Tuning a nanobody against a TaqI-like specificity domain

A loop arginine stands out among the leucines and tyrosines on one face of our target, a bacterial TaqI-like C-terminal specificity domain-containing protein.

Target sequence: MIRRRGIRVQYICGLLNSKLLDFYFKIVTTTFNSGYFAANKQYVEKLPIRTINFSDPADVARHDRMVALVQSMLTLHKQSAAARLPDEKERITRQIQTTDRQIDKLVYQLYNLTPAEIAIVEGSS

Starting nanobody: QVQLVESGGALVQPGGSLRLSCAASGFTSIPIPMRWYRQAPGKEREWVAGMLTPFGLISYEDSVKGRFTISRDDARNTVYLQMNSLKPEDTAVYYCNVYDGTNYWGQGTQVTVSS

The two are predicted to dock like this:
């Protein structure tokens, strides 16, 4: 089996759905005021995507953790859409929120943000 | 690999100004967080200012806000720290910091503000 040596699409998706990248998009598009970001190759290539050193096992572990979190998020959204009971839907919503915070925390670690920088991104200083 | 060359440290009188420079090269990761730290005698190294250039994130430690300004010259891969209204408490060795999979530090440049 040939081992994959590239960044997974789920890793990029995790970054794009983070508060940090959302903050960046708001800065870049402040005069446009769009709630939608086109996910085409042109915009992805211009984004400040944190690269992964695949020769460093710790860095690979950070990549793989993001992939796993994004896969969990996709599963949770499918479960939320299928949920019929209010209590079940609320439980899944809390799991989505927790997973979202874990993605953001990992993104802050990936970009080595200080507490002051995190406060700016999250809107409290 | 990553190389950092700091310059601009000097002896100045209180109220004076200095501009520190940090030329950085050898990056493998983007974006490159760039920060200034300082270490006074007998104290731990402390964060002063930071810039995560592609995100427009600029932040300062409370005691230097309004006096220090971090900036970047993308053409030269150089980060600056403009220090105005210097106080004796600003006396320290100033270090440039770059993150590229791990933290890299420059050699430091001495800033001395005479009383």
């Amino acid at each position: 089996m040939i081992r994959r040596r590239g960044i997974r699409v789920q890793y990029i998706c995790g970054l794009l759905n983070s508060k940090l990248l959302d903050f960046y998009f708001k800065i870049v598009t402040t005069t446009f005021n769009s709630g939608y970001f086109a996910a085409n190759k042109q915009y992805v290539e211009k984004l400040p995507i944190r690269t992964i050193n695949f020769s460093d096992p710790a860095d690979v572990a950070r990549h793989d953790r993001m992939v796993a979190l994004v896969q969990s998020m996709l599963t949770l959204h499918k479960q939320s859409a299928a949920a019929r009971l209010p209590d079940e839907k609320e439980r899944i919503t809390r799991q989505i929120q927790t997973t979202d915070r874990q993605i953001d925390k990992l993104v802050y670690q990936l970009y080595n943000l200080t507490p002051a920088e995190i406060a700016i991104v999250e809107g409290s200083s | 690999q990553v190389q950092l060359v700091e310059s601009g440290g000097a002896l100045v009188q209180p109220g004076g100004s200095l501009r520190l420079s940090c030329a950085a090269s050898g990056f493998t990761s983007i974006p490159i967080p760039m920060r200034w730290y300082r270490q006074a005698p007998g104290k731990e190294r402390e964060w002063v200012a930071g810039m995560l250039t592609p995100f427009g994130l600029i932040s300062y430690e409370d005691s230097v806000k309004g006096r220090f300004t971090i900036s970047r010259d993308d053409a030269r891969n150089t980060v600056y720290l403009q220090m105005n209204s210097l106080k004796p408490e600003d006396t320290a060795v100033y270090y440039c910091n770059v993150y590229d999979g791990t933290n890299y530090w420059g050699q430091g440049t001495q800033v001395t503000v005479s009383s």

All structures and binding effects here come from computation, not experiment. Numbering runs sequentially along each chain, without an antibody scheme. Mutations are always in the binder, and each candidate is compared with the baseline, the best design so far.

Problem: Say we engineer R35Y into the CDR1 loop and P54S and S59Y into CDR2. Is the prediction gain, loss or no real change in binding?

Solution: Loss. Neither the start nor this candidate docks reliably, so contacts cannot tell us why.

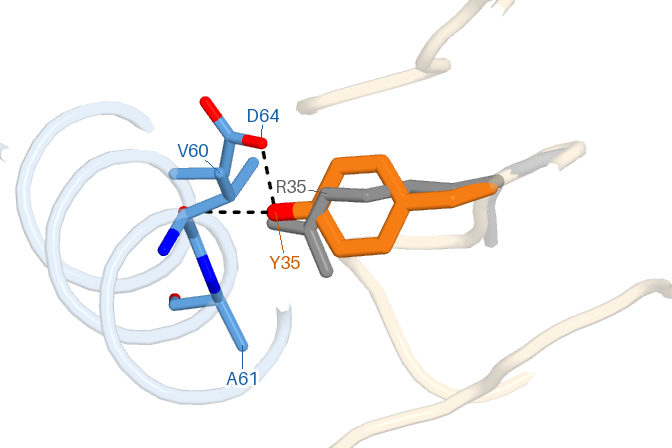
R35Y near target Val60, Ala61 and Asp64, with the old binder laid onto the new pose (old side chain gray, new orange, target blue). Throughout, dashed lines are the polar contacts of just the one model drawn; only those that persist from model to model count as bonds in the text.

Problem: In what direction, if any, would R35K with G101I in CDR3 move predicted binding?

Solution: Downward. The binder's placement remains uncertain, leaving the drop unexplained.

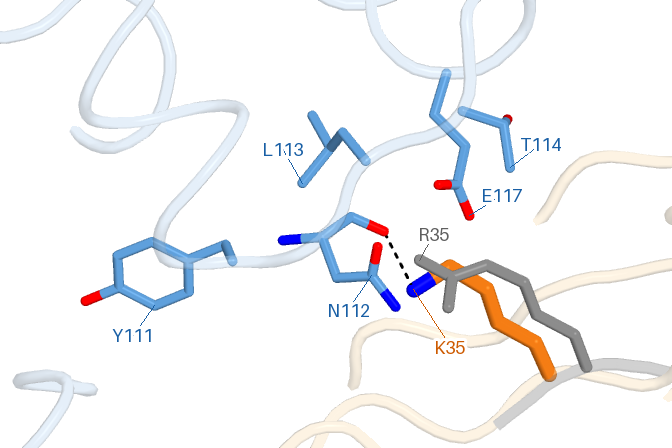
R35K beside target Asn112, Thr114 and Glu117.

Problem: Is the P33Y, R35W, P54Y candidate modelled as tighter or looser than the baseline?

Solution: Looser. Three added aromatic side chains yield no dependable pose to interpret.

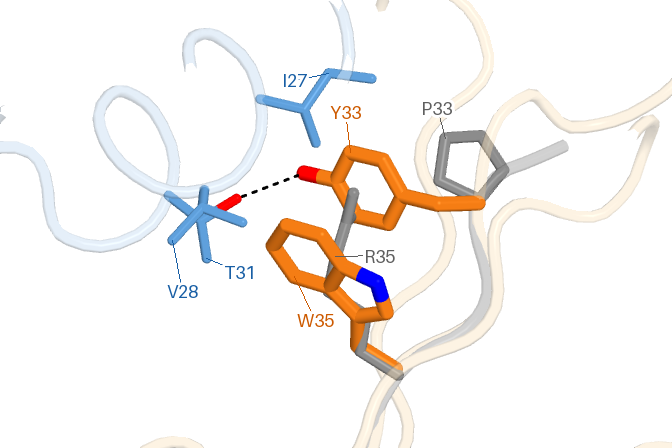
R35W and P33Y near target Ile27, Val28 and Thr31, old binder overlaid on the new pose.

Problem: Characterise the computed effect of I30K, I32N and P33A, all in CDR1.

Solution: Neutral, so the start remains the baseline. The new Asn32 only grazes target Asn112, while binder Lys30 and Ala33 find no lasting partner.

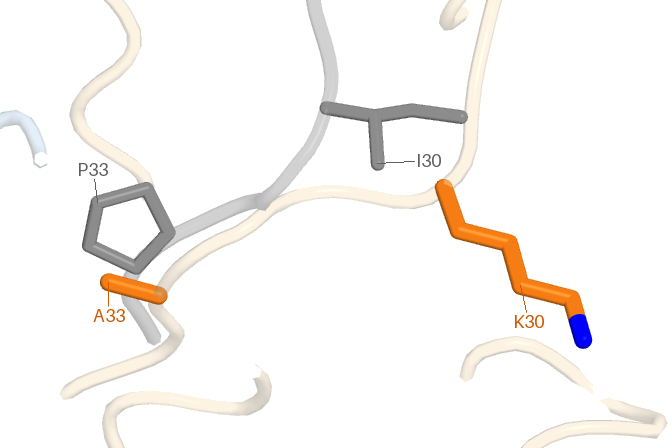
I30K and P33A, old binder overlaid on the new pose, with no target residue close enough to draw.

Problem: Suppose we combine P33S and R35K with M51D in CDR2. Should we expect gain, loss or no change?

Solution: A large gain, and this becomes the baseline. A defined pose emerges, with binder Lys35 forming a salt bridge to target Glu117, hydrogen bonding to the Asn112 backbone and resting against Thr114. Binder Ser33 hardly reaches the target, and Asp51 has no steady contact. Lysine looks well matched, but R35K also appeared in a losing candidate, so credit belongs to the trio.

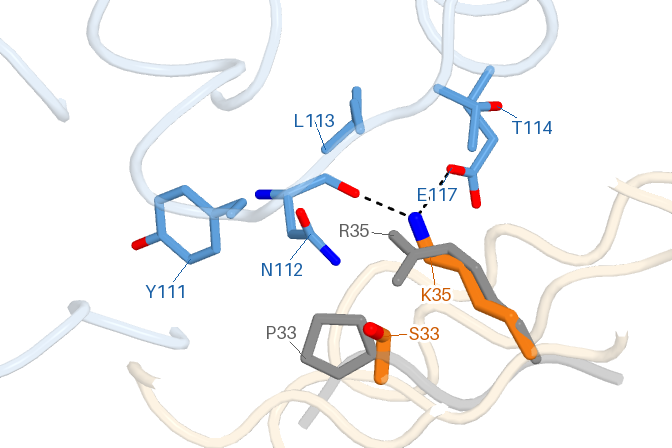
R35K and P33S with target Asn112, Thr114 and Glu117.

Problem: Which way, if any, do I32N and the CDR2 mutations L57E and S59I move modelled binding?

Solution: Sharply downward, and the pose becomes uncertain. In the baseline, binder Ile32 lies against target Arg50 and Tyr111, and binder Leu57 against target Phe23. Polar replacements plausibly spoil that packing.

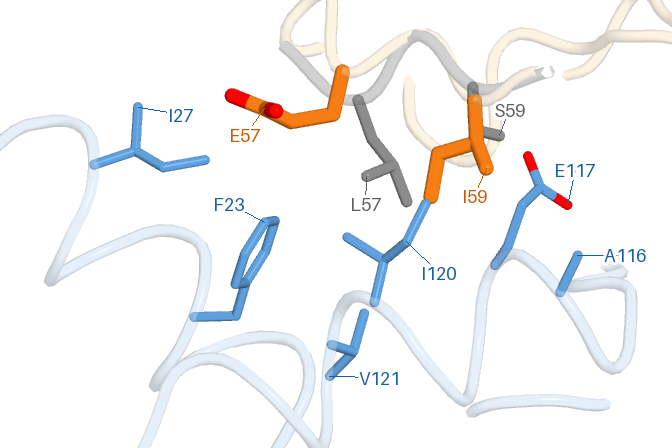
L57E and S59I laid onto the earlier pose, near target Phe23, Glu117 and Ile120.

Problem: With G50R and L57H in CDR2 and Y99F in CDR3, is predicted binding tighter or looser?

Solution: Much looser, with no reliable docking. Binder Tyr99 had hydrogen bonded to target Arg50, and phenylalanine lacks its hydroxyl. Arginine may also crowd the space by target Glu117, and histidine may suit Phe23 less than leucine does.

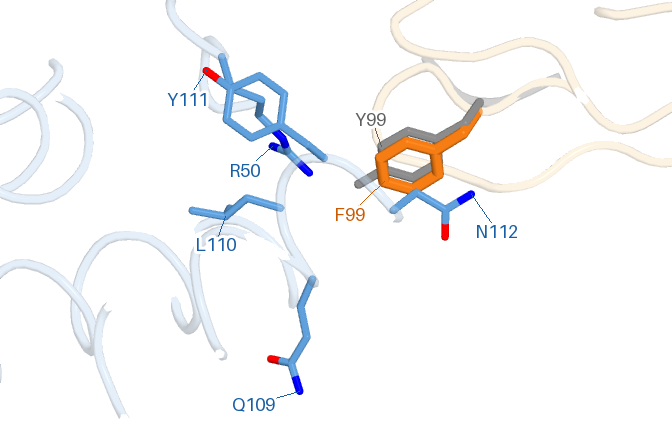
Y99F laid onto the earlier pose, near target Arg50, Leu110 and Asn112.

Problem: Describe the predicted effect of P54F and L57I in CDR2.

Solution: Strongly favourable, and both carry forward. Proline met target Pro48, whereas phenylalanine also reaches Tyr43. Isoleucine keeps leucine's contact with target Phe23 and adds Glu117 and Ile120. Together they probably bury more nonpolar surface.

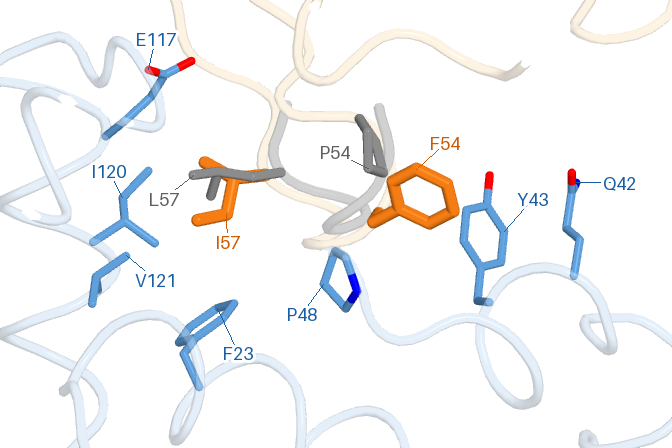
L57I and P54F with target Phe23, Tyr43, Pro48 and Ile120.

Problem: Say we introduce T53I and I57L in CDR2, plus G101I. Is a gain or a loss expected?

Solution: No real change, so the baseline stays. Binder Ile101 leans on target Arg50, but Ile53 and Leu57 give up a faint touch on target Tyr43 and a contact with Glu117, respectively. Some CDR1 packing also goes, so gains and losses may cancel.

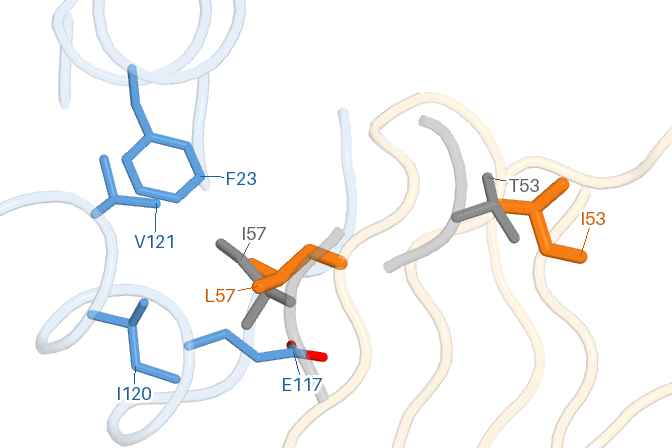
I57L and T53I with target Phe23, Glu117 and Ile120.

Problem: In what direction would F54P with G101I move computed binding?

Solution: Downward. Proline loses target Tyr43. Binder Ile101 meets target Arg50 and Thr51, while binder Ile32 leaves that arginine. Since G101I was tolerated in the previous candidate, the missing aromatic ring is the likelier cause.

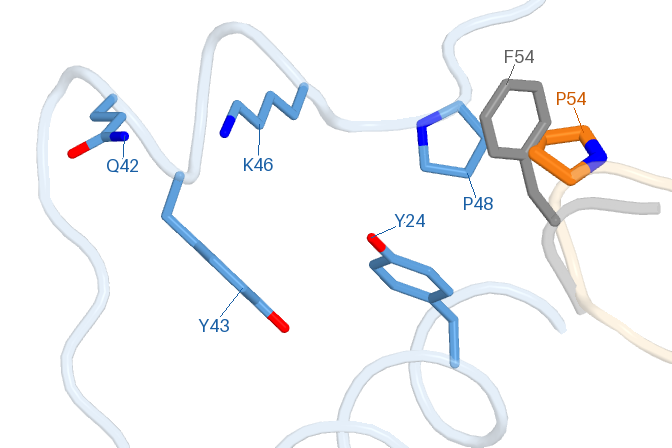
F54P with target Tyr24, Tyr43 and Pro48.

Problem: Is a candidate with I32G, plus G50D and F55K in CDR2, predicted to bind more tightly or more loosely?

Solution: Far more loosely, without a settled pose. Binder Phe55 had nestled among target Leu20, Leu21, Tyr24, Pro48 and Tyr111, a greasy pocket where a charge is probably costly. Glycine also removes the binder's Ile32 side chain, and aspartate may repel target Glu117.

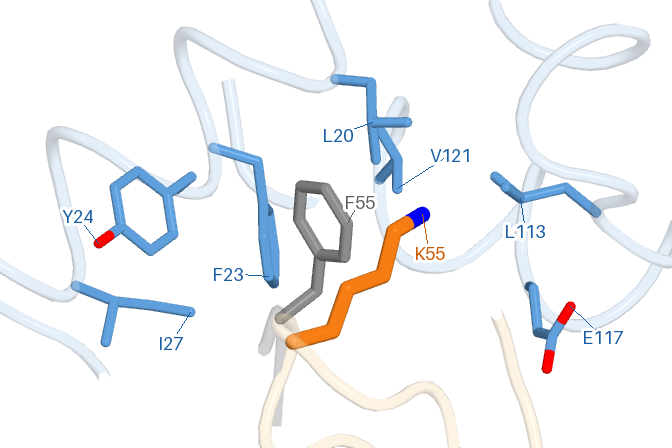
F55K laid onto the earlier pose, near target Leu20, Phe23 and Tyr24.

Problem: Characterise the modelled effect of D51Q and Y99I.

Solution: Very unfavourable. Binder Tyr99 hydrogen bonds to target Arg50 and the Leu110 backbone while lying against Leu110, Tyr111 and Asn112. Isoleucine retains only the Asn112 contact, and binder Asn103 loses its hydrogen bond to that residue. Position 51 brushes target Glu117 either way, which suggests the tyrosine matters more.

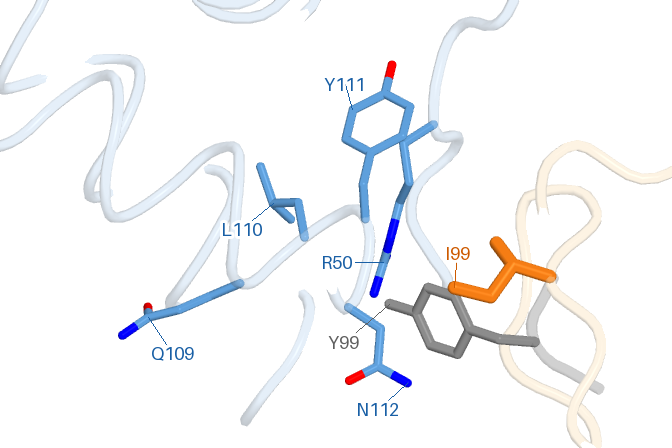
Y99I with target Arg50, Leu110, Tyr111 and Asn112.

Problem: Suppose we make I57F and S59N. Gain, loss or no change in predicted binding?

Solution: A large loss. Phenylalanine keeps target Phe23 but trades Glu117 and Ile120 for Ile27, while asparagine settles against Ile120. The binder shifts and, despite new contacts elsewhere, its Tyr99 loses the bond to the target backbone. The ring may be too bulky here.

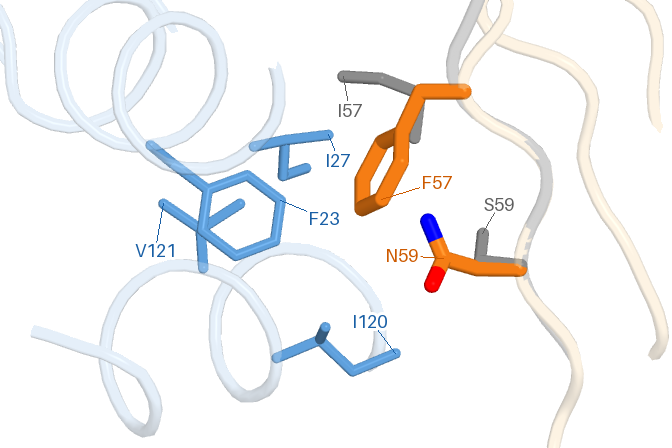
I57F and S59N near target Phe23, Ile27 and Ile120, old binder overlaid on the new pose.

Problem: Which way would F55Y and I57H move expected affinity?

Solution: Steeply downward. The pose shifts, leaving binder Tyr55 with only target Pro48 from the pocket, and binder His57 with only target Ile27. Polar groups seem ill suited to this hydrophobic patch.

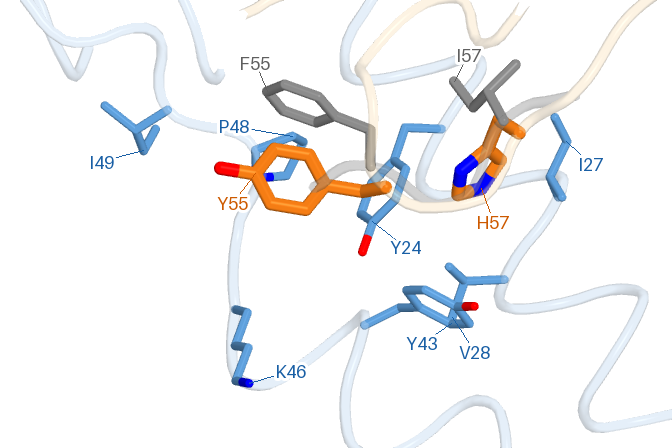
F55Y and I57H near target Tyr24, Ile27 and Pro48, old binder overlaid on the new pose.

Problem: Is the L52I, F55L, G101A candidate computed to be tighter or looser?

Solution: Much looser. In CDR2, Ile52 keeps target Leu113 and adds Glu117, and in CDR3, Ala101 meets target Arg50. But binder Leu55 holds only target Leu20 and Tyr24, so it probably underfills the pocket.

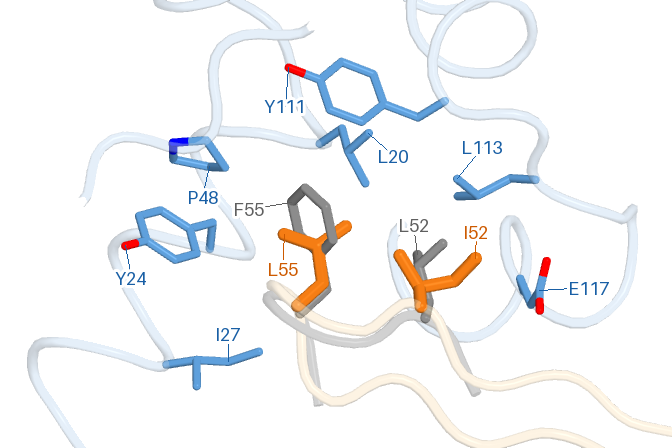
F55L and L52I with target Leu20, Tyr24, Pro48 and Leu113.

Problem: Describe how Y99R and G101K affect predicted binding.

Solution: Binding is predicted to suffer badly, and no clear pose remains. The tyrosine's hydrogen bonding ring is gone, and two new positive charges near target Arg50 may repel it.

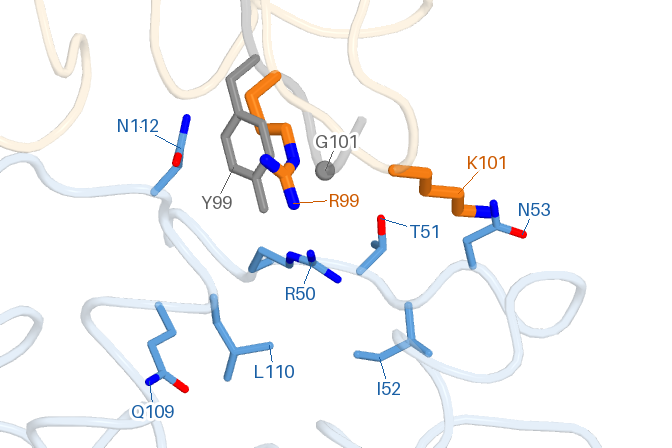
Y99R and G101K with target Arg50, Leu110 and Asn112.

Problem: Say we engineer F55Y, plus Y99G and N103A in CDR3. Is the modelled result gain, loss or no change?

Solution: A large loss, with docking again uncertain. Glycine and alanine cannot supply the side-chain hydrogen bonds to target Arg50, Leu110 and Asn112, and the pocket residue acquires a hydroxyl. Any of these could contribute.

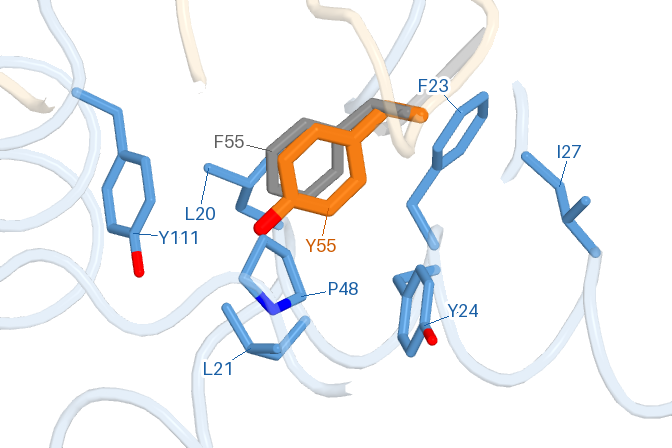
F55Y with target Leu20, Tyr24, Pro48 and Tyr111.

Problem: In what direction, if any, would F55W, I57L and S59T move predicted binding?

Solution: Upward, giving a new baseline. Binder Trp55 hydrogen bonds to the backbone of target Leu20 and adds Phe23 and Ile27 to its pocket contacts, though it leaves Leu21. Leucine keeps target Glu117 and Ile120 but releases Phe23, and threonine rests on Ala116, which serine only skimmed. Binder Lys35 loses its salt bridge. A larger ring whose polar group finds a partner may outweigh that cost, though the three mutations are not tested separately.

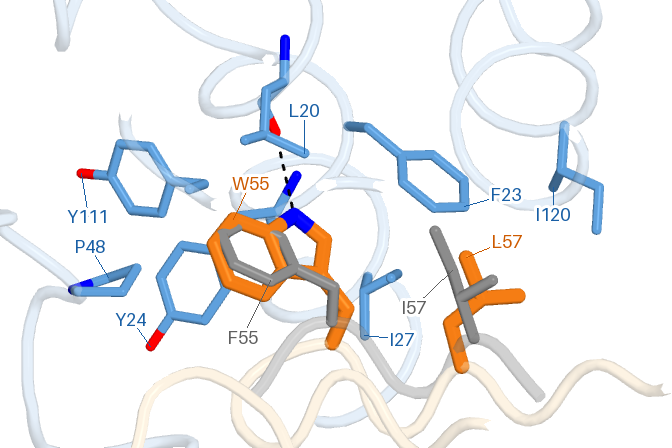
F55W and I57L with target Leu20, Phe23, Tyr24 and Ile120.

This candidate is the best overall, predicted to bind far better than the start and with a confidently modelled interface. It carries P33S, R35K, M51D, P54F, F55W and S59T, with position 57 back at leucine.

Final sequence: QVQLVESGGALVQPGGSLRLSCAASGFTSIPISMKWYRQAPGKEREWVAGDLTFWGLITYEDSVKGRFTISRDDARNTVYLQMNSLKPEDTAVYYCNVYDGTNYWGQGTQVTVSS

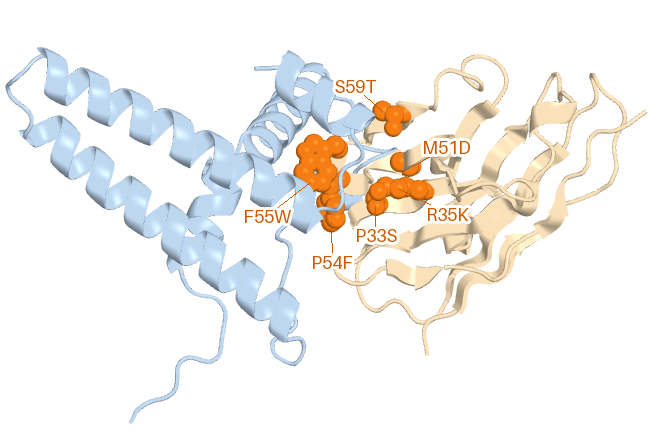
The final complex, with the target pale blue, the binder pale orange and side chains that differ from the start as orange spheres.

What does this target want? The predictions favour a large aromatic at binder position 55, with tryptophan in the best design, for the target pocket around Leu20, Tyr24, Pro48 and Tyr111. Beside it, they favour phenylalanine at 54 against target Tyr43 and Pro48, and leucine or isoleucine at 57 against target Ile120.

Around that core, they favour keeping binder Ile32 against target Arg50 and Tyr111, binder Tyr99 bonded to target Arg50 and Leu110, and binder Lys35 and Asn103 bonded to target Asn112. The binder's framework residues Arg72 and Asp74 also hydrogen bond to target Tyr43, but are never varied.

Because the mutations come in groups, the warnings are inferences: avoid leucine, lysine or tyrosine at binder position 55, polar or aromatic side chains at 57, charges at 50, and replacing Tyr99.